# Fitting a nanobody to a DUF3168 domain-containing protein

This site on a DUF3168 domain-containing protein from Eubacteriales mixes acidic side chains with hydrophobic patches and exposed backbone, mostly along β-strands. A binder must cover the nonpolar surface while compensating the polar groups for the water they lose.

Target sequence: MIRWKEIDDALGAVVSAALGAADLTAGRIRDDVKAPLVRRSYRIDVGQTDGMGTDDYAETGCDIEIYFYPADGTRPRDELNAAADAIRTALREGVTVQDVVLIPEDDITCDADGETLTVMLRLTWIETAEETGEFMEEMVYG

Starting nanobody: DVQLQASGGGSVQAGGSLRLSCVASQNVETFLFMGWYRQVPGSQRERVALIHKDKSGSAGSVEGRFTISRDNAKNSIYLQMNNLKPEDSAVYYCRAALRRSYWGQGTQVTVSS

In silico complex, binder last:
């Protein structure tokens, strides 16, 4: 079973590398650190895993939201679009966690609103009873 | 690139049956998994059935009335839907997943009471 922390760490690595390759190096804002918002920066919200399946396997998934805050607050459009392209490209063919590819369920949604980019996707993967030892449905938080 | 063509939808009275087909542009054995999903306008898309390797299953919401199958020679998966109910009315989509998801265009199923 793939856990929340492993997904969170893998996404952080992928997003950080994608932004760096696009010359948009940004600091990650993390939930357990209460620091002032620093620009250029990003935050990743990894949703609770949910799944429905049989005794043998499940299609498991979780919703991902990534927020990007650009360095240039006066004319952010080009920076937001560049970040969206970098992040979407890095995630469109899945994220590998351990030996499992977490597969985007649909096209990745990017929404640039004012000075913030929001990237939304749902990652899905197969979990079997052998891999988890036990499978159960988990409660979903919004 | 991968293309999926879904077909076999239509109108049927409650209690009837339909068989949906989804033809892929490549060998269906190459995907990690394939499945059927349905969506009513204004609602979230719901997984109906999934096939992974040689194992398959359907969602509890369809209560064993639907069966997914695969025919490798025809590069196709199917959804056999029996004892249809009005609440099964939706657009049905097939999906194939490897590192990306590929979606069919959908086929409408309408079940009248």
């Amino acid at each position: 079973m793939i856990r929340w922390k492993e997904i969170d760490d893998a996404l952080g690595a992928v997003v950080s590398a994608a932004l760096g390759a696009a010359d948009l190096t940004a600091g990650r804002i993390r939930d357990d650190v209460k620091a002032p918002l620093v620009r250029r920066s990003y935050r990743i919200d990894v949703g609770q895993t949910d799944g429905m399946g049989t005794d043998d396997y499940a299609e498991t998934g979780c919703d991902i939201e990534i927020y990007f805050y650009p360095a240039d607050g006066t004319r952010p459009r080009d920076e937001l679009n560049a970040a969206a392209d970098a992040i979407r490209t890095a995630l469109r063919e899945g994220v590998t966690v351990q030996d499992v590819v977490l597969i985007p369920e649909d096209d990745i949604t990017c929404d640039a609103d004012g000075e913030t980019l929001t990237v939304m996707l749902r990652l899905t993967w197969i979990e079997t009873a052998e891999e988890t030892g036990e499978f159960m449905e988990e409660m979903v938080y919004g | 690139d991968v293309q999926l063509q879904a077909s076999g939808g239509g109108s049927v009275q409650a209690g009837g049956s339909l068989r949906l087909s989804c033809v892929a542009s490549q060998n269906v054995e190459t995907f990690l998994f394939m499945g059927w999903y349905r969506q009513v306008p204004g609602s979230q898309r719901e997984r109906v059935a999934l096939i992974h390797k040689d194992k398959s299953g359907s969602a509890g919401s369809v209560e064993g009335r639907f069966t997914i199958s695969r025919d490798n020679a025809k590069n196709s998966i199917y959804l056999q839907m029996n004892n249809l109910k009005p609440e099964d009315s939706a657009v049905y989509y097939c999906r194939a997943a490897l590192r990306r998801s590929y979606w069919g265009q959908g086929t409408q199923v309408t079940v009248s009471s």

Numbering is sequential along each chain and follows no antibody scheme. All structures and outcomes are computed rather than measured, with each effect resting on a prediction model's assessment of the interface.

At the start, the binder's CDR2 lies along target Tyr57, CDR1 covers target Ile126, and CDR3 reaches target Glu59, Glu93 and Glu105. Each trial modifies the best design so far, and only improvements are carried forward.

## 1. G57S

From what the model says, G57S likely enhances binding, and it is kept. In CDR2, Gly57 makes a backbone hydrogen bond to target Tyr57, whereas serine only grazes target Thr54 and Tyr57. The contacts do not explain the gain, though serine may steady the loop by being less flexible than glycine.

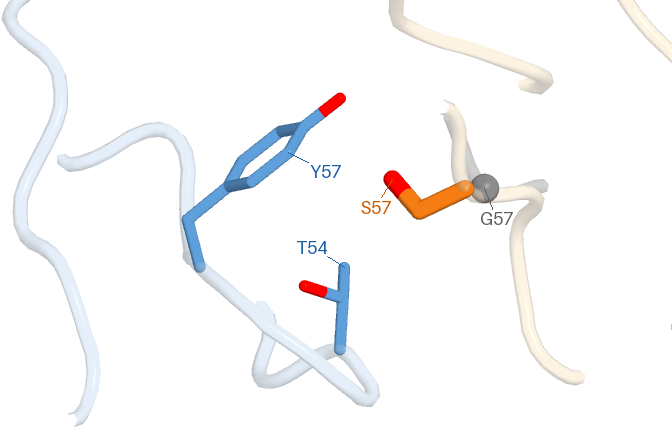
G57S, with the old residue in gray, the new side chain in orange, and target Thr54 and Tyr57 in blue. The close-ups each come from a single predicted structure, whose polar contacts are dashed; the text counts only contacts that most of the models share.

## 2. L32F + R99Y

The binder bearing L32F + R99Y is predicted to fall far below the best design so far. In CDR1, Phe32 rests against target Val101 and Ile103, extending leucine's marginal contact. In CDR3, Tyr99 still lies against target Glu93 and Val101 but lacks arginine's hydrogen bond to the Glu93 backbone. That loss may outweigh the added packing, although either substitution could be responsible.

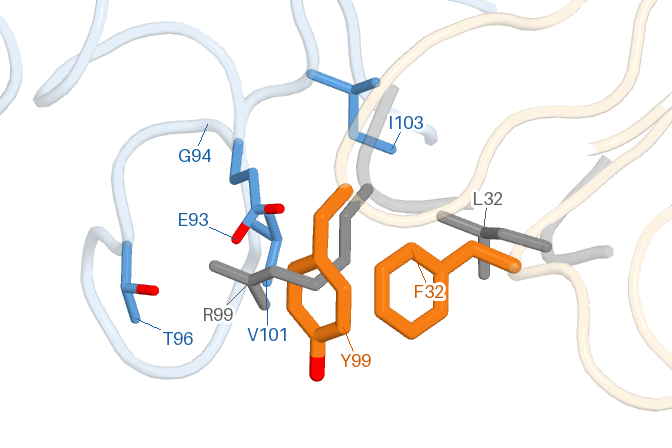
L32F + R99Y beside target Glu93, Val101 and Ile103.

## 3. R99Y + R100Y

For the R99Y + R100Y variant, predicted binding is much weaker than that of the best design so far. Both binder arginines engage target Glu93, Arg99 at its backbone and Arg100 through a salt bridge. The model cannot place the variant reliably, so its contacts are unknown. Neutral rings are plausibly poor replacements for cations beside this glutamate.

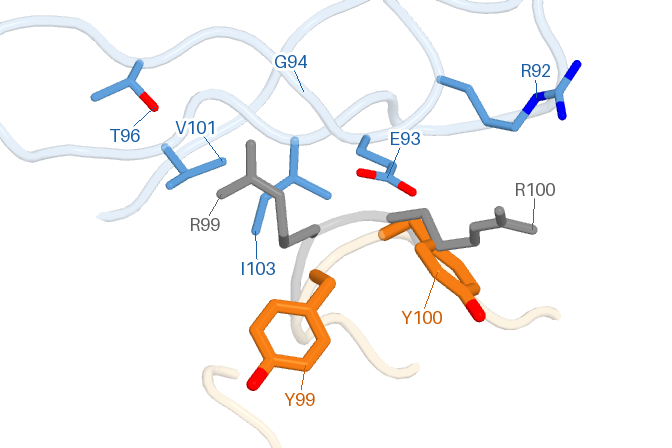
R99Y + R100Y near target Arg92, Glu93 and Val101.

## 4. S56D + R100T

The model indicates that S56D + R100T likely diminishes binding greatly. Binder Ser56 only brushes target Tyr57, while Arg100 pairs with target Glu93, which short, neutral threonine cannot do. No dependable arrangement emerges. Losing the salt bridge is a reasonable explanation, but adding aspartate near an acidic surface may also cost something.

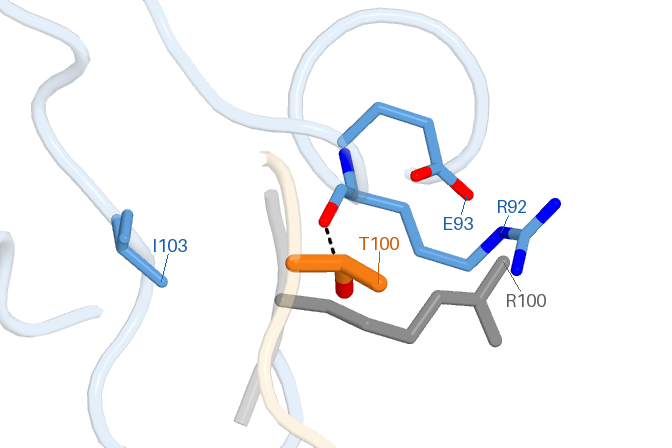
R100T with target Arg92, Glu93 and Ile103.

## 5. S57F + R100E

With S57F + R100E, the binder heavily underperforms the best design so far in the prediction, and its placement is uncertain. Binder Arg100 sits near the like-charged target Arg92, so glutamate could relieve that repulsion, but it would also face target Glu93 with another negative charge. Binder Phe57 meanwhile adds bulk where serine skims target Thr54 and Tyr57. The two effects cannot be separated.

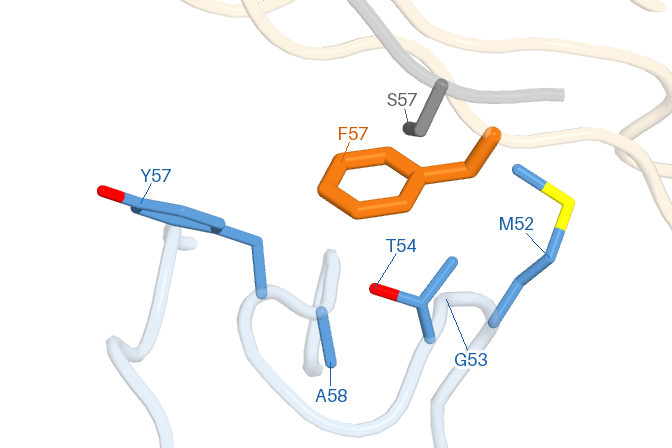
S57F beside target Met52, Thr54 and Tyr57.

## 6. L50D + R99Y

Computed binding for L50D + R99Y is far weaker than for the best design so far. In CDR2, Leu50 packs against target Tyr57 and Glu59 and makes a backbone hydrogen bond to Tyr57. The variant docks differently, with Asp50 forming a salt bridge to target Arg92 and Tyr99 lying on target Val100. A carboxylate beside Glu59 may disfavor the original arrangement; a new salt bridge need not mean a better interface.

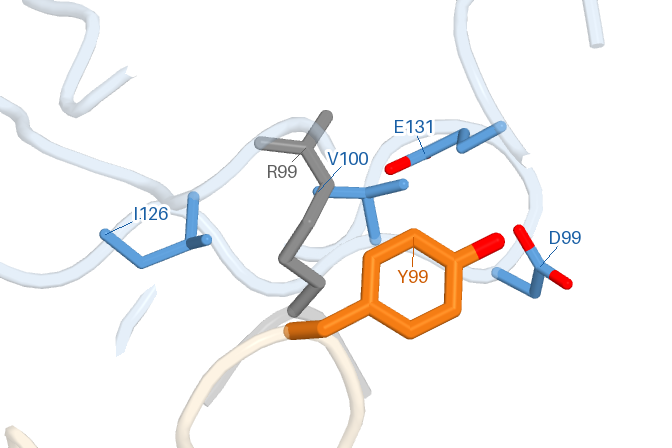
R99Y near target Asp99 and Val100, with the old binder laid onto the new pose.

## 7. F33Y + H52Y

According to the model, F33Y + H52Y likely enhances binding, and both are carried forward. In CDR1, Tyr33 keeps phenylalanine's contact with target Ile126 and adds hydrogen bonds to target Glu59 and Thr124. In CDR2, Tyr52 retains histidine's packing against target Tyr57 and Ile126 and reaches Thr128. Its backbone hydrogen bond to target Tyr57 disappears, while binder Ser57 gains hydrogen bonds to that residue. Tyrosine's ring and hydroxyl seem suited to this mixed surface, but neither substitution can take sole credit.

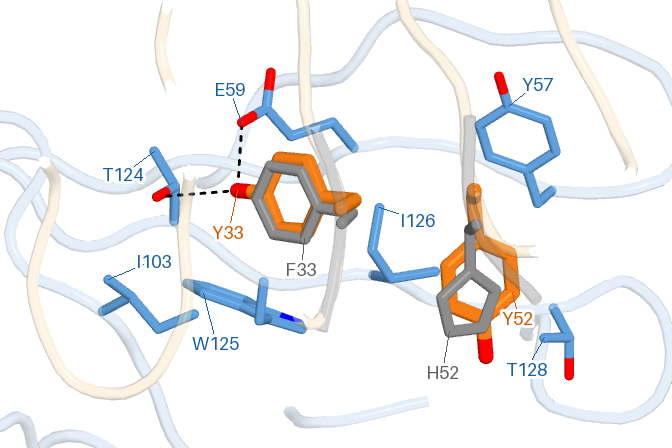
F33Y + H52Y among target Tyr57, Glu59, Thr124, Ile126 and Thr128.

## 8. R99P

The binder bearing R99P is predicted to underperform the best design so far. Proline loses the hydrogen bond to the target's Glu93 backbone and makes only glancing contact with target Glu93, Val101 and Ile103. This lone substitution suggests that arginine's reach and hydrogen bonding matter, although proline may also distort CDR3.

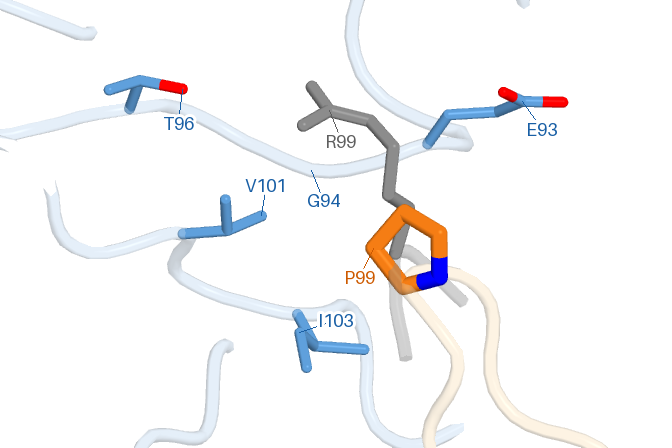
R99P beside target Glu93, Val101 and Ile103.

## 9. Y33F + R95F

For Y33F + R95F, expected binding is much weaker than that of the best design so far. In CDR3, Arg95 forms a salt bridge with target Glu59 and a hydrogen bond with Thr124, the same residues that binder Tyr33 engages. The model finds no convincing complex for the variant. Phenylalanine side chains cannot supply these bonds and might cover the carboxylate without compensating its charge.

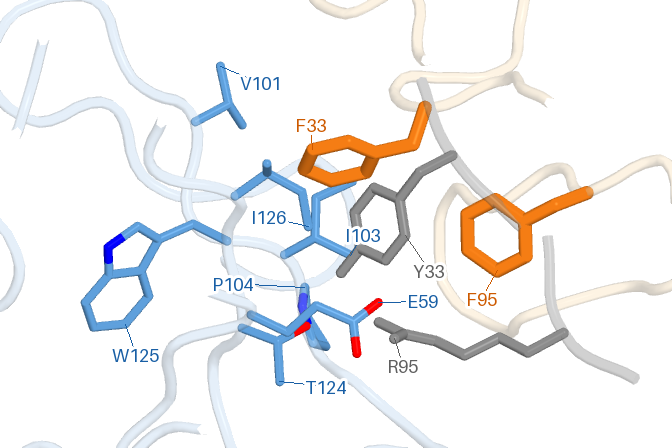
Y33F + R95F around target Glu59, Thr124 and Ile126.

## 10. K53E + S56P

From what the model says, K53E + S56P likely strengthens binding, so both CDR2 substitutions stay. Binder position 53 has no persistent target contact with either side chain. Pro56 lightly touches target Thr54 as well as the Tyr57 that serine brushed, and binder Ser57 loses its backbone hydrogen bond to Tyr57. These contacts do not account for the improvement; loop stiffening or altered charge might.

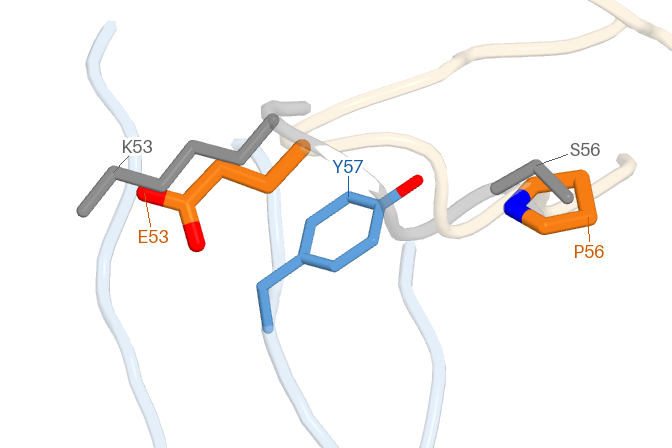
K53E + S56P with target Tyr57.

## 11. R95F + R100P

The R95F + R100P binder trails the best design so far by a wide predicted margin and has no reliable placement. The substitutions remove the cations that pair with target Glu59 and Glu93, along with the side-chain donor to target Thr124. Keeping binder Tyr33 is evidently not enough to offset the combination, and proline may further strain CDR3.

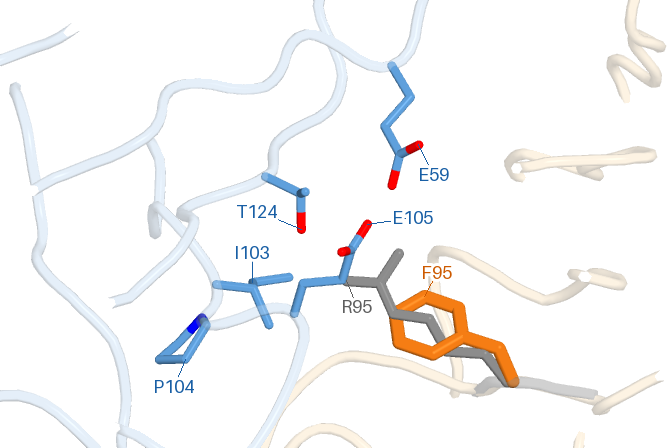
R95F near target Glu59, Glu105 and Thr124, with the variant laid onto the earlier design's pose.

## 12. R99K + S101R

Modelled binding of R99K + S101R is far weaker than that of the best design so far. In CDR3, Ser101 hydrogen-bonds to the backbone of target Pro104 and Glu105, a close approach that arginine may be too large to make. Binder Lys99 preserves the charge but may not reproduce arginine's bond to the target's Glu93 backbone. Without a trustworthy structure, both explanations remain tentative.

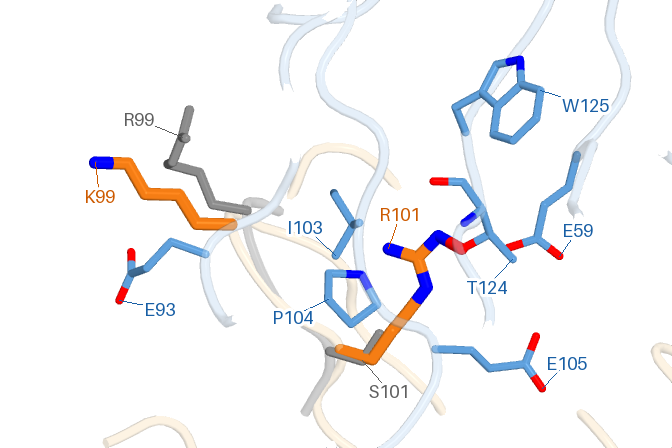
R99K + S101R beside target Glu93, Pro104 and Glu105.

## 13. L50F

The model suggests that L50F likely diminishes binding sharply. Binder Leu50 nestles among target Met52, Tyr57 and Glu59, with a backbone hydrogen bond to Tyr57. Phenylalanine alone is enough to leave the docking unresolved. Since both side chains are hydrophobic, shape probably matters: a broad, rigid ring may not fit where leucine does.

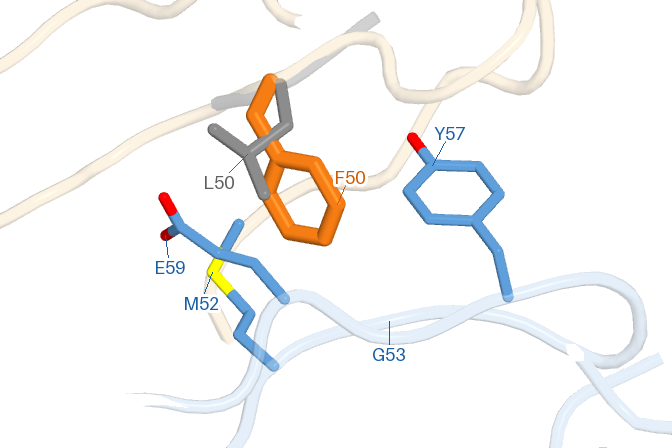
L50F near target Met52, Tyr57 and Glu59, with the variant laid onto the earlier design's pose.

## 14. L32I + Y33F

The binder bearing L32I + Y33F is predicted to perform like the best design so far, which stays unchanged. Binder Ile32, like leucine, only grazes target Ile103. Phe33 gives up the hydrogen bonds to target Glu59 and Thr124 but still packs against Glu59 and Ile126. Unless isoleucine compensates, the hydroxyl contributes little here, which cautions against crediting those bonds for the gain in trial 7.

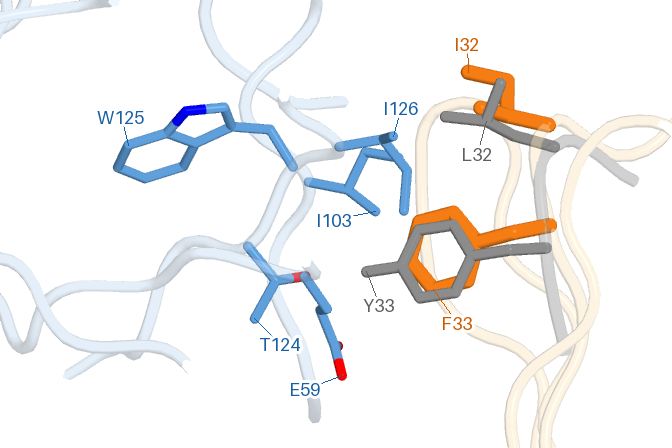
L32I + Y33F with target Glu59, Ile103, Thr124 and Ile126.

## 15. L32E

For L32E, predicted binding is on par with that of the best design so far, and the substitution is not adopted. Leucine and glutamate both skim target Ile103 and Ile126. Tolerance of such different chemistry suggests that binder position 32 lies at the rim, where a charge can remain hydrated.

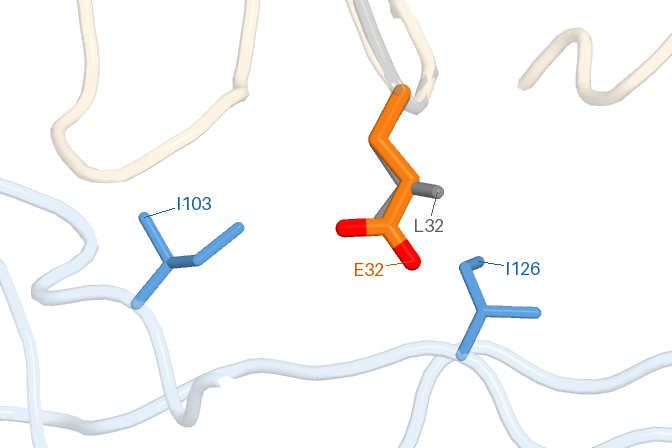
L32E beside target Ile103 and Ile126.

## 16. I51V + S101R

By the model's account, I51V + S101R likely weakens binding greatly, and the variant's contacts cannot be established. Binder Ile51, in CDR2, scarcely meets target Tyr57, whereas Ser101 bonds to the backbone of target Pro104 and Glu105. Both variants containing S101R fare poorly, which points toward crowding there, although that substitution is never tested alone.

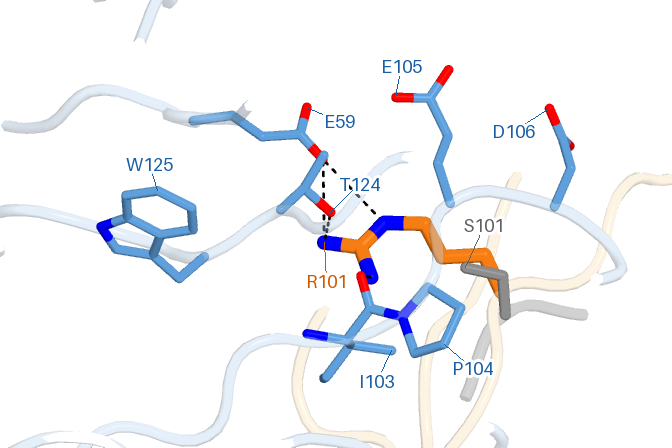
S101R near target Pro104, Glu105 and Asp106.

## What this target wants from a binder

The overall best design carries F33Y + H52Y + K53E + S56P + G57S. It is predicted to bind far better than the start, with a confidently modelled interface.

Final sequence: DVQLQASGGGSVQAGGSLRLSCVASQNVETFLYMGWYRQVPGSQRERVALIYEDKPSSAGSVEGRFTISRDNAKNSIYLQMNNLKPEDSAVYYCRAALRRSYWGQGTQVTVSS

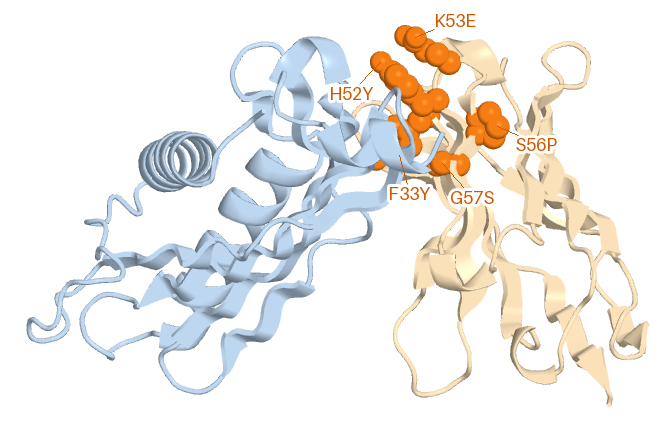
The final complex, with the target pale blue, the binder pale orange, and side chains that differ from the start as orange spheres.

The predictions favor a CDR3 that meets the target's acidic residues with arginines: Arg95 at target Glu59 and Thr124, and Arg99 and Arg100 at target Glu93. Only Arg99 is tested alone. They also favor small, polar Ser101 against the target backbone. Binder framework residues Arg45, Arg47 and Trp103 contact target Asp106, Glu59 and Glu105 respectively, but their importance is untested.

Around target Tyr57 and Ile126, the favored binder has leucine at 50 and aromatic rings at 33 and 52, with the hydroxyl at 33 apparently optional. Every predicted gain involves CDR2, where Ser57 helps by itself and Glu53 and Pro56 help as a pair, possibly through loop conformation. Binder position 32 tolerates either an aliphatic or an acidic side chain.

The predictions argue against replacing the CDR3 arginines or putting a ring at binder position 50. On evidence from paired substitutions, they also discourage an acid at 50 and a bulky cation at 101.